The target is an archaeal JAB domain-containing protein.

Target sequence: MSGAKPPVEPVLHPAEVIEAALERGDVHCDEVRQSLAWLGLHDYWANFYVISEIVGMEVSLLIDADDRCYVDWGTQSRVGLNPPAGSRIPFKVWTHTHPSGNPYWSFTDQNTLAIASSARLIERALVLGNCELKQAVWSAEPADDPISSEGPLSQWTNEDLTEYPEQESPWGVEVSS

Its site combines one face of a helix with neighbouring loops, offering hydrophobic side chains and exposed backbone to a 64-residue minibinder.

Starting binder: MTMNEMLITLLRNFFFFLGKPKSDESQRELMRIFKDALRAVRAGKATPDDVEATRRRAEEIVSR

Predicted complex (target, then binder):
């Protein structure tokens, strides 16, 4: 049950490198993982989501208290929070994708948020969908409009879905459709 | 073990067992034991032995 994994250096690789890796199914290579970390760190969530959609797998980004990035691919049906040994609590951000559906808090997600309230494990959570994301922010006091009015989910905001903003491509000149 | 290490261990164990209980009652009990253990660690009231005891209890719950 123990083991440390190195954090992922957030480095954006050229789009054609990422595309080639995805075409050959090599989603675990450094180029894909580093690019996902960079995209998430710089709030390019639409681009982050598209990589997950192309692969058809959930993917998560975890940013720990020391700003280390960890990227994990899940099974086609779910990805759970799998914090590596050596990561630092609280996690500033936990982001994951729902590649075939709308952004919502699944059973696993709700249990993650509920358990996180017990010890302030996560400060901010995102779930990413096609055109929009859903965010929850933790607080020590019950939120005004929480995910649930009772229990540990009362400490998590129930924010409206946020549409992805129009952004310049993270690759600058890559505008083709 | 440090407090951070105990919290990480509990969280990893929680996700290992999540979804494995065969009944709603067992799932609720799984949530309760991990909530209690995490709170105790954060409060400085738990030891590594308590973390291991929580893991063993989770094994019992999912084996029912």
């Amino acid at each position: 049950m123990s083991g440390a994994k190195p954090p992922v250096e957030p480095v954006l690789h050229p789009a054609e490198v990422i595309e080639a890796a995805l075409e050959r199914g090599d989603v675990h290579c450094d180029e894909v993982r580093q690019s996902l970390a960079w995209l998430g760190l710089h709030d390019y969530w639409a681009n982050f989501y598209v990589i997950s959609e192309i692969v058809g797998m959930e993917v998560s980004l975890l940013i720990d208290a020391d700003d280390r990035c960890y990227v994990d691919w899940g099974t086609q049906s779910r990805v759970g929070l799998n914090p590596p040994a050596g990561s630092r609590i609280p996690f500033k951000v936990w982001t994951h994708t729902h590649p075939s559906g709308n952004p919502y808090w699944s059973f696993t997600d709700q249990n993650t948020l509920a358990i996180a309230s017990s010890a302030r494990l996560i400060e901010r959570a995102l779930v990413l969908g096609n055109c929009e994301l859903k965010q929850a922010v933790w607080s020590a006091e019950p939120a005004d409009d929480p995910i649930s009015s009772e229990g540990p989910l009362s400490q998590w905001t129930n924010e409206d879905l946020t549409e992805y903003p129009e952004q310049e491509s993270p690759w600058g000149v890559e505008v083709s459709s | 073990m440090t407090m951070n290490e105990m919290l990480i261990t509990l969280l990893r164990n929680f996700f290992f067992f999540l979804g494995k209980p065969k009944s709603d009652e067992s799932q609720r009990e799984l949530m309760r034991i991990f909530k209690d253990a995490l709170r105790a660690v954060r409060a400085g009231k738990a030891t590594p032995d308590d973390v291991e005891a929580t893991r063993r209890r989770a094994e019992e719950i999912v084996s029912r």

Initially, the binder's first helix lays L7, I8 and L11 across target L81, P83, I89, F91 and L121, while its second helix meets target N111, I115 and S118. Binder N4, R12 and R42 supply hydrogen bonds. All structures and outcomes here are predicted, not measured. Each candidate edits the baseline, meaning the best binder so far.

## Candidate 1

I8->T + L18->F ranks worse than the starting design, which remains the baseline. Isoleucine reaches target P83, I89 and F91, but the smaller, polar threonine keeps only I89. Phenylalanine in the binder's loop adds target F107, while binder R12 loses its hydrogen bond to target N82. The losses may outweigh the aromatic gain.

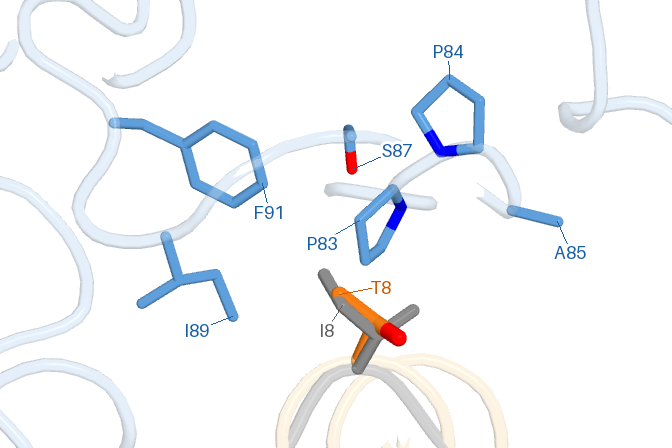
I8->T near target P83, I89 and F91, with the old side chain gray, the new one orange and target residues blue. Here and below, any dashes link polar atoms that lie close in one sampled model; the text follows the consensus of the predictions, so the two can differ.

## Candidate 2

With L11->W + R12->M, predicted affinity falls sharply, and the binder cannot be placed reliably. Tryptophan may be too bulky for leucine's place among target L81, P83 and L121, and methionine cannot reproduce arginine's hydrogen bonds to target N82 and the P83 backbone. Either could be responsible.

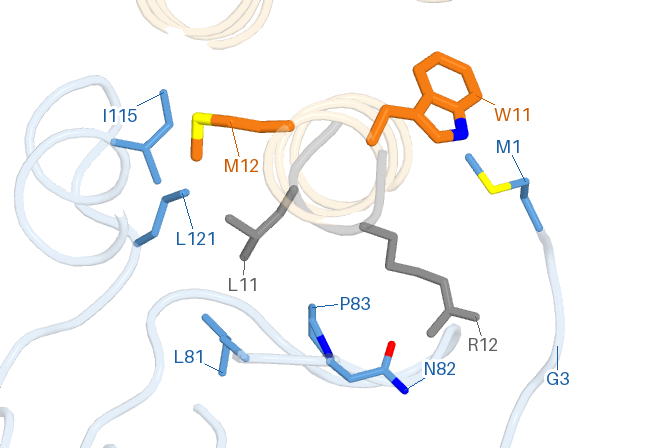
L11->W + R12->M overlaid on the baseline pose, near target L81, N82 and P83.

## Candidate 3

N4->D + L18->Y ranks about level with the baseline and is not kept. Aspartate lacks asparagine's donor group and loses the hydrogen bonds to the target backbone at S87 and I89. Tyrosine reaches target T108 and hydrogen-bonds to N111, which may compensate.

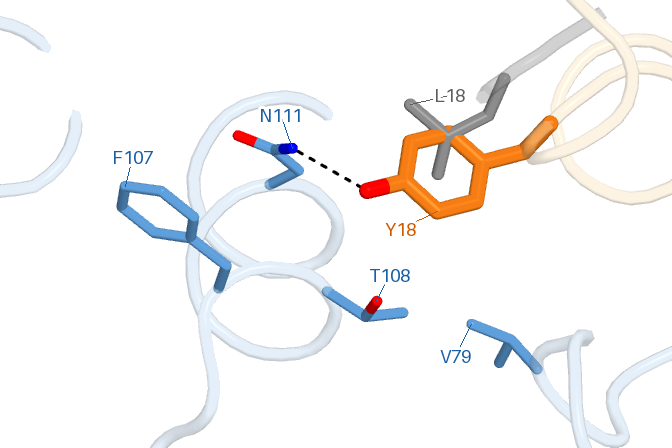
L18->Y beside target F107, T108 and N111.

## Candidate 4

I8->V + L18->Q is predicted to bind more tightly and becomes the baseline. Valine, shorter but still nonpolar, keeps target P83 and I89 and trades F91 for A85, while binder L11 picks up F91. Glutamine shifts the loop's contact from target N111 to T108, a polar neighbour that may suit it. Neither edit can be credited alone.

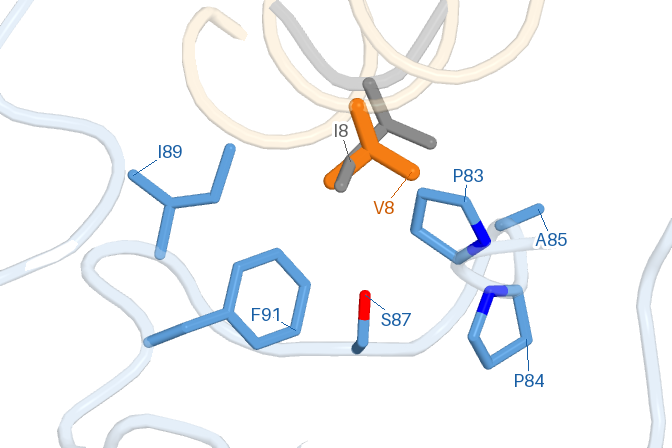
I8->V among target P83, A85, I89 and F91.

## Candidate 5

N4->A + F34->Y is expected to hurt badly, and no dependable complex emerges. Alanine cannot make asparagine's hydrogen bonds to the backbone of target S87 and I89. Binder F34, in the second helix, only grazes target I115, so an added hydroxyl there might instead disturb the binder's own packing.

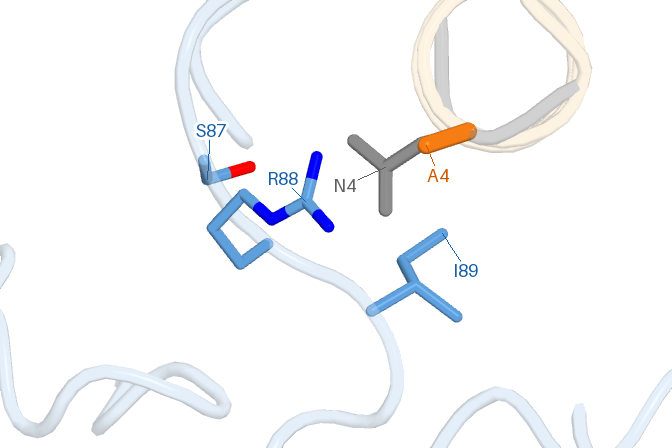
N4->A overlaid on the baseline pose, beside target S87, R88 and I89.

## Candidate 6

The predicted effect of N4->R + Q18->A is strongly negative, leaving the binding mode uncertain. Arginine may be too long to meet the target backbone as asparagine does, and alanine is probably too short to keep glutamine's contact with target T108.

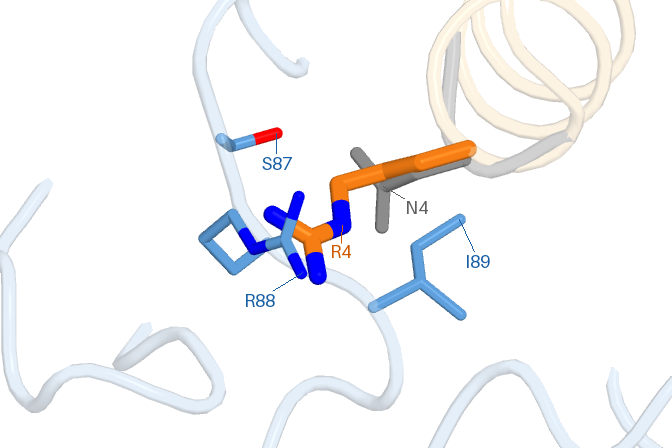
N4->R superimposed on the baseline pose, near target S87, R88 and I89.

## Candidate 7

E5->D + M31->R ranks worse. In the first helix, shortening glutamate removes only a faint contact with target A85. In the second, methionine rests against target N111 and I115, whereas arginine merely brushes I115. A charge may sit poorly by that hydrophobic side chain, and binder L11 also loses target F91.

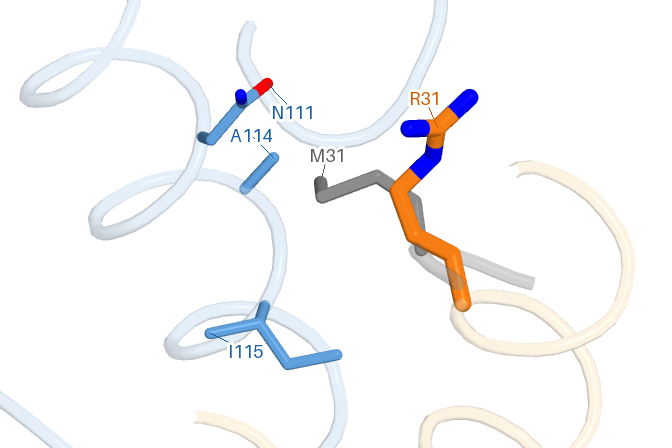
M31->R next to target N111, A114 and I115.

## Candidate 8

L7->I + M31->N is predicted to bind far more weakly, with no trustworthy placement. Leucine lies against target I89 and L121, where isoleucine's branch near the backbone may fit poorly. Asparagine also offers target I115 less nonpolar surface than methionine does.

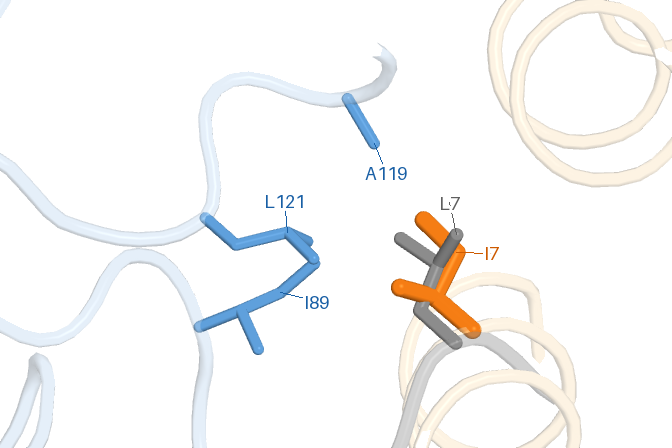
L7->I near target I89, A119 and L121.

## Candidate 9

Predicted affinity rises sharply with F15->V + S23->T, and both edits carry forward. In the first helix, phenylalanine touches target L81 and T112, while valine keeps only L81. Binder loop position 23 has no lasting target contact before or after. Removing the ring may relieve crowding, but the contacts do not explain so large a gain.

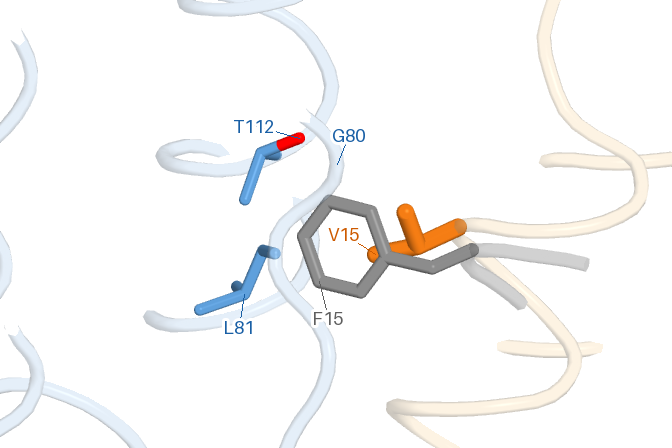
F15->V beside target G80, L81 and T112.

## Candidate 10

N4->V + M31->S ranks far below the new baseline, and its position on the target is unresolved. Valine's side chain cannot hydrogen-bond to target S87 and I89, and serine lacks methionine's reach toward N111 and I115. Both binder helices may therefore lose support together.

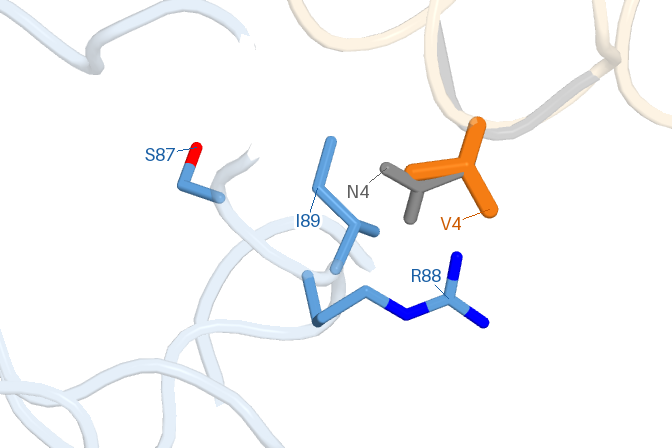
N4->V overlaid on the baseline pose, by target S87, R88 and I89.

## Candidate 11

N4->D + L7->I has a large negative predicted effect. Aspartate again gives up the backbone hydrogen bonds. Isoleucine retains target I89 and L121, but these lose contact with binder V8 and L38, respectively. Since N4->D is tolerated in candidate 3, either L7->I adds a cost or the tyrosine there masks one.

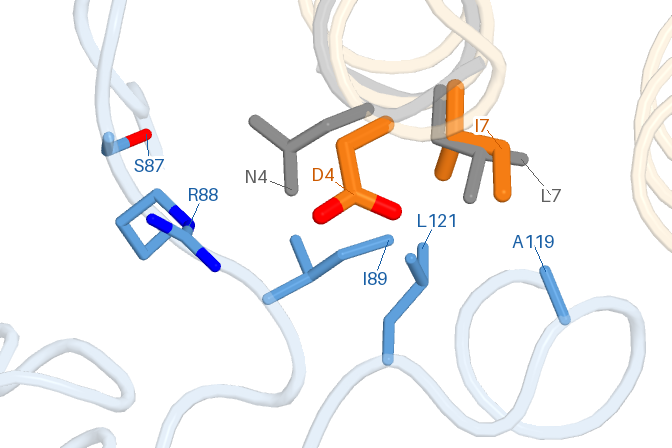
N4->D + L7->I near target S87, I89 and L121.

## Candidate 12

M31->N + K35->F leaves predicted affinity about unchanged, so the baseline stands. Asparagine only skims target N111 and I115. A helical turn away, phenylalanine keeps lysine's contact with target S118 and adds I115 and P152, plausibly replacing the hydrophobic cover that methionine provides.

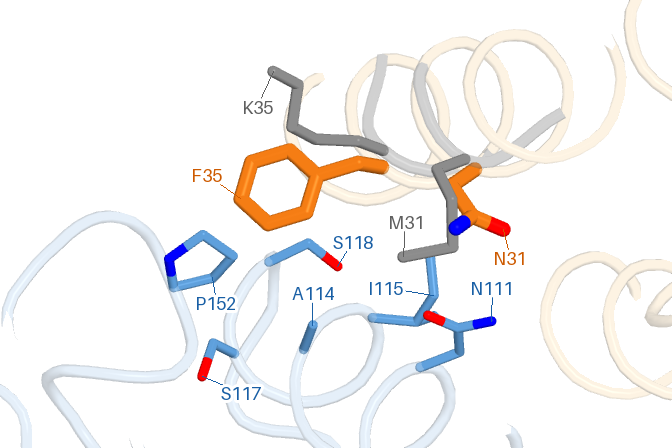
M31->N + K35->F with target N111, I115, S118 and P152.

## Candidate 13

R12->W + V15->E is expected to help and gives the next baseline. Tryptophan forfeits arginine's hydrogen bonds but spreads its broad ring over target M1, S2, N82 and P83. Glutamate keeps target L81 and gains a hydrogen bond to T112, whose hydroxyl suits a carboxylate. Either change could account for the gain.

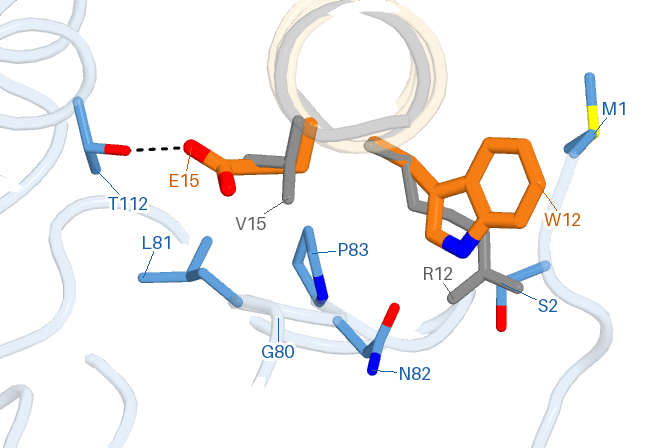
R12->W + V15->E with target M1, S2, L81, N82, P83 and T112.

## Candidate 14

With V8->I + Q18->I, predicted affinity falls. At position 8, isoleucine touches target P83 and I89 just as valine does, while binder L11 loses target F91. At position 18, isoleucine meets target N111 instead of T108 and drops glutamine's hydrogen bond to T112. Binder E15 also switches its hydrogen bonding from target T112 to the L81 and N82 backbone, suggesting that polar partners for T112 matter.

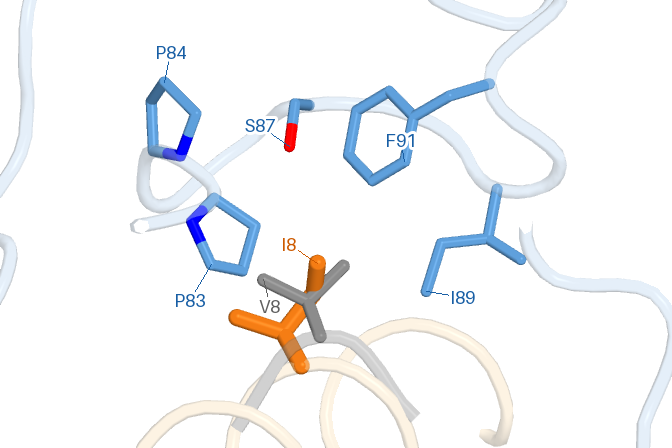
V8->I among target P83, I89 and F91.

## Candidate 15

W12->T + Q18->Y ranks far worse and yields no reliable bound structure. Threonine is probably too small to cover tryptophan's patch around target P83. Tyrosine, tolerated in candidate 3, may here cost the hydrogen bond to target T112.

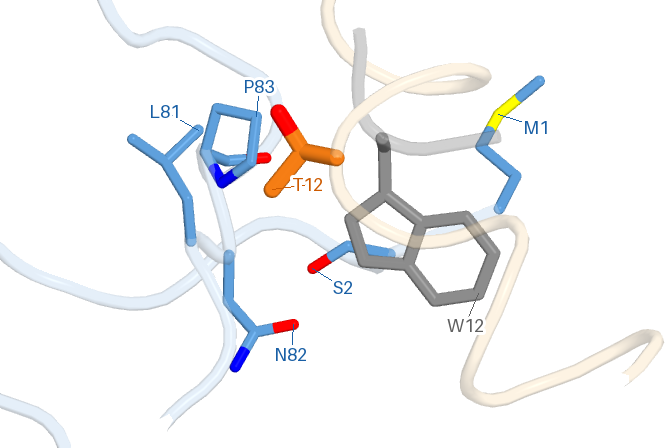
W12->T overlaid on the baseline pose, near target M1, S2, N82 and P83.

## What the predictions favor

Candidate 13 is the best design overall and ranks far above the start. It carries I8->V + R12->W + F15->E + L18->Q + S23->T.

Final binder: MTMNEMLVTLLWNFEFFQGKPKTDESQRELMRIFKDALRAVRAGKATPDDVEATRRRAEEIVSR

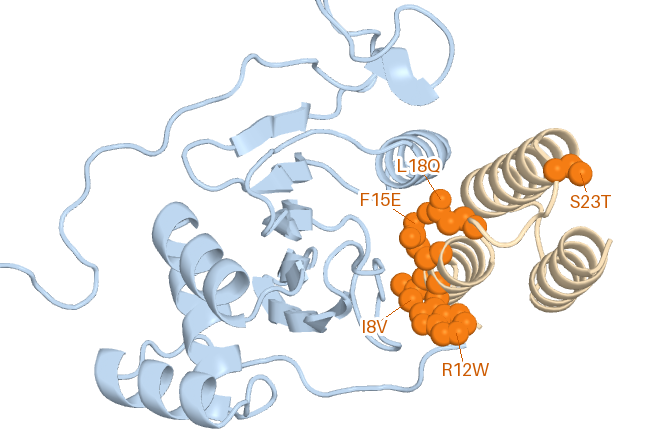
The final complex, with the target pale blue, the binder pale orange and side chains changed from the start as orange spheres.

The predictions favor an aliphatic strip of binder L7, V8 and L11 against the target's hydrophobic loop residues. At one end, binder N4 donates hydrogen bonds to exposed target backbone. Further along, the preferred combination is a broad aromatic at binder position 12 and polar side chains at 15 and 18 that reach target T112. On the second helix, binder M31, or alternatively F35, gives target I115 nonpolar cover. Binder F14, L38, R39 and R42 also carry the interface, though they are never varied.

Because the edits come in pairs, individual preferences remain inferences. The predictions discourage a large ring at binder position 11, phenylalanine at 15, isoleucine at 7 and threonine at 8 or 12, as well as giving up the contacts of binder N4 or M31 without a compensating gain.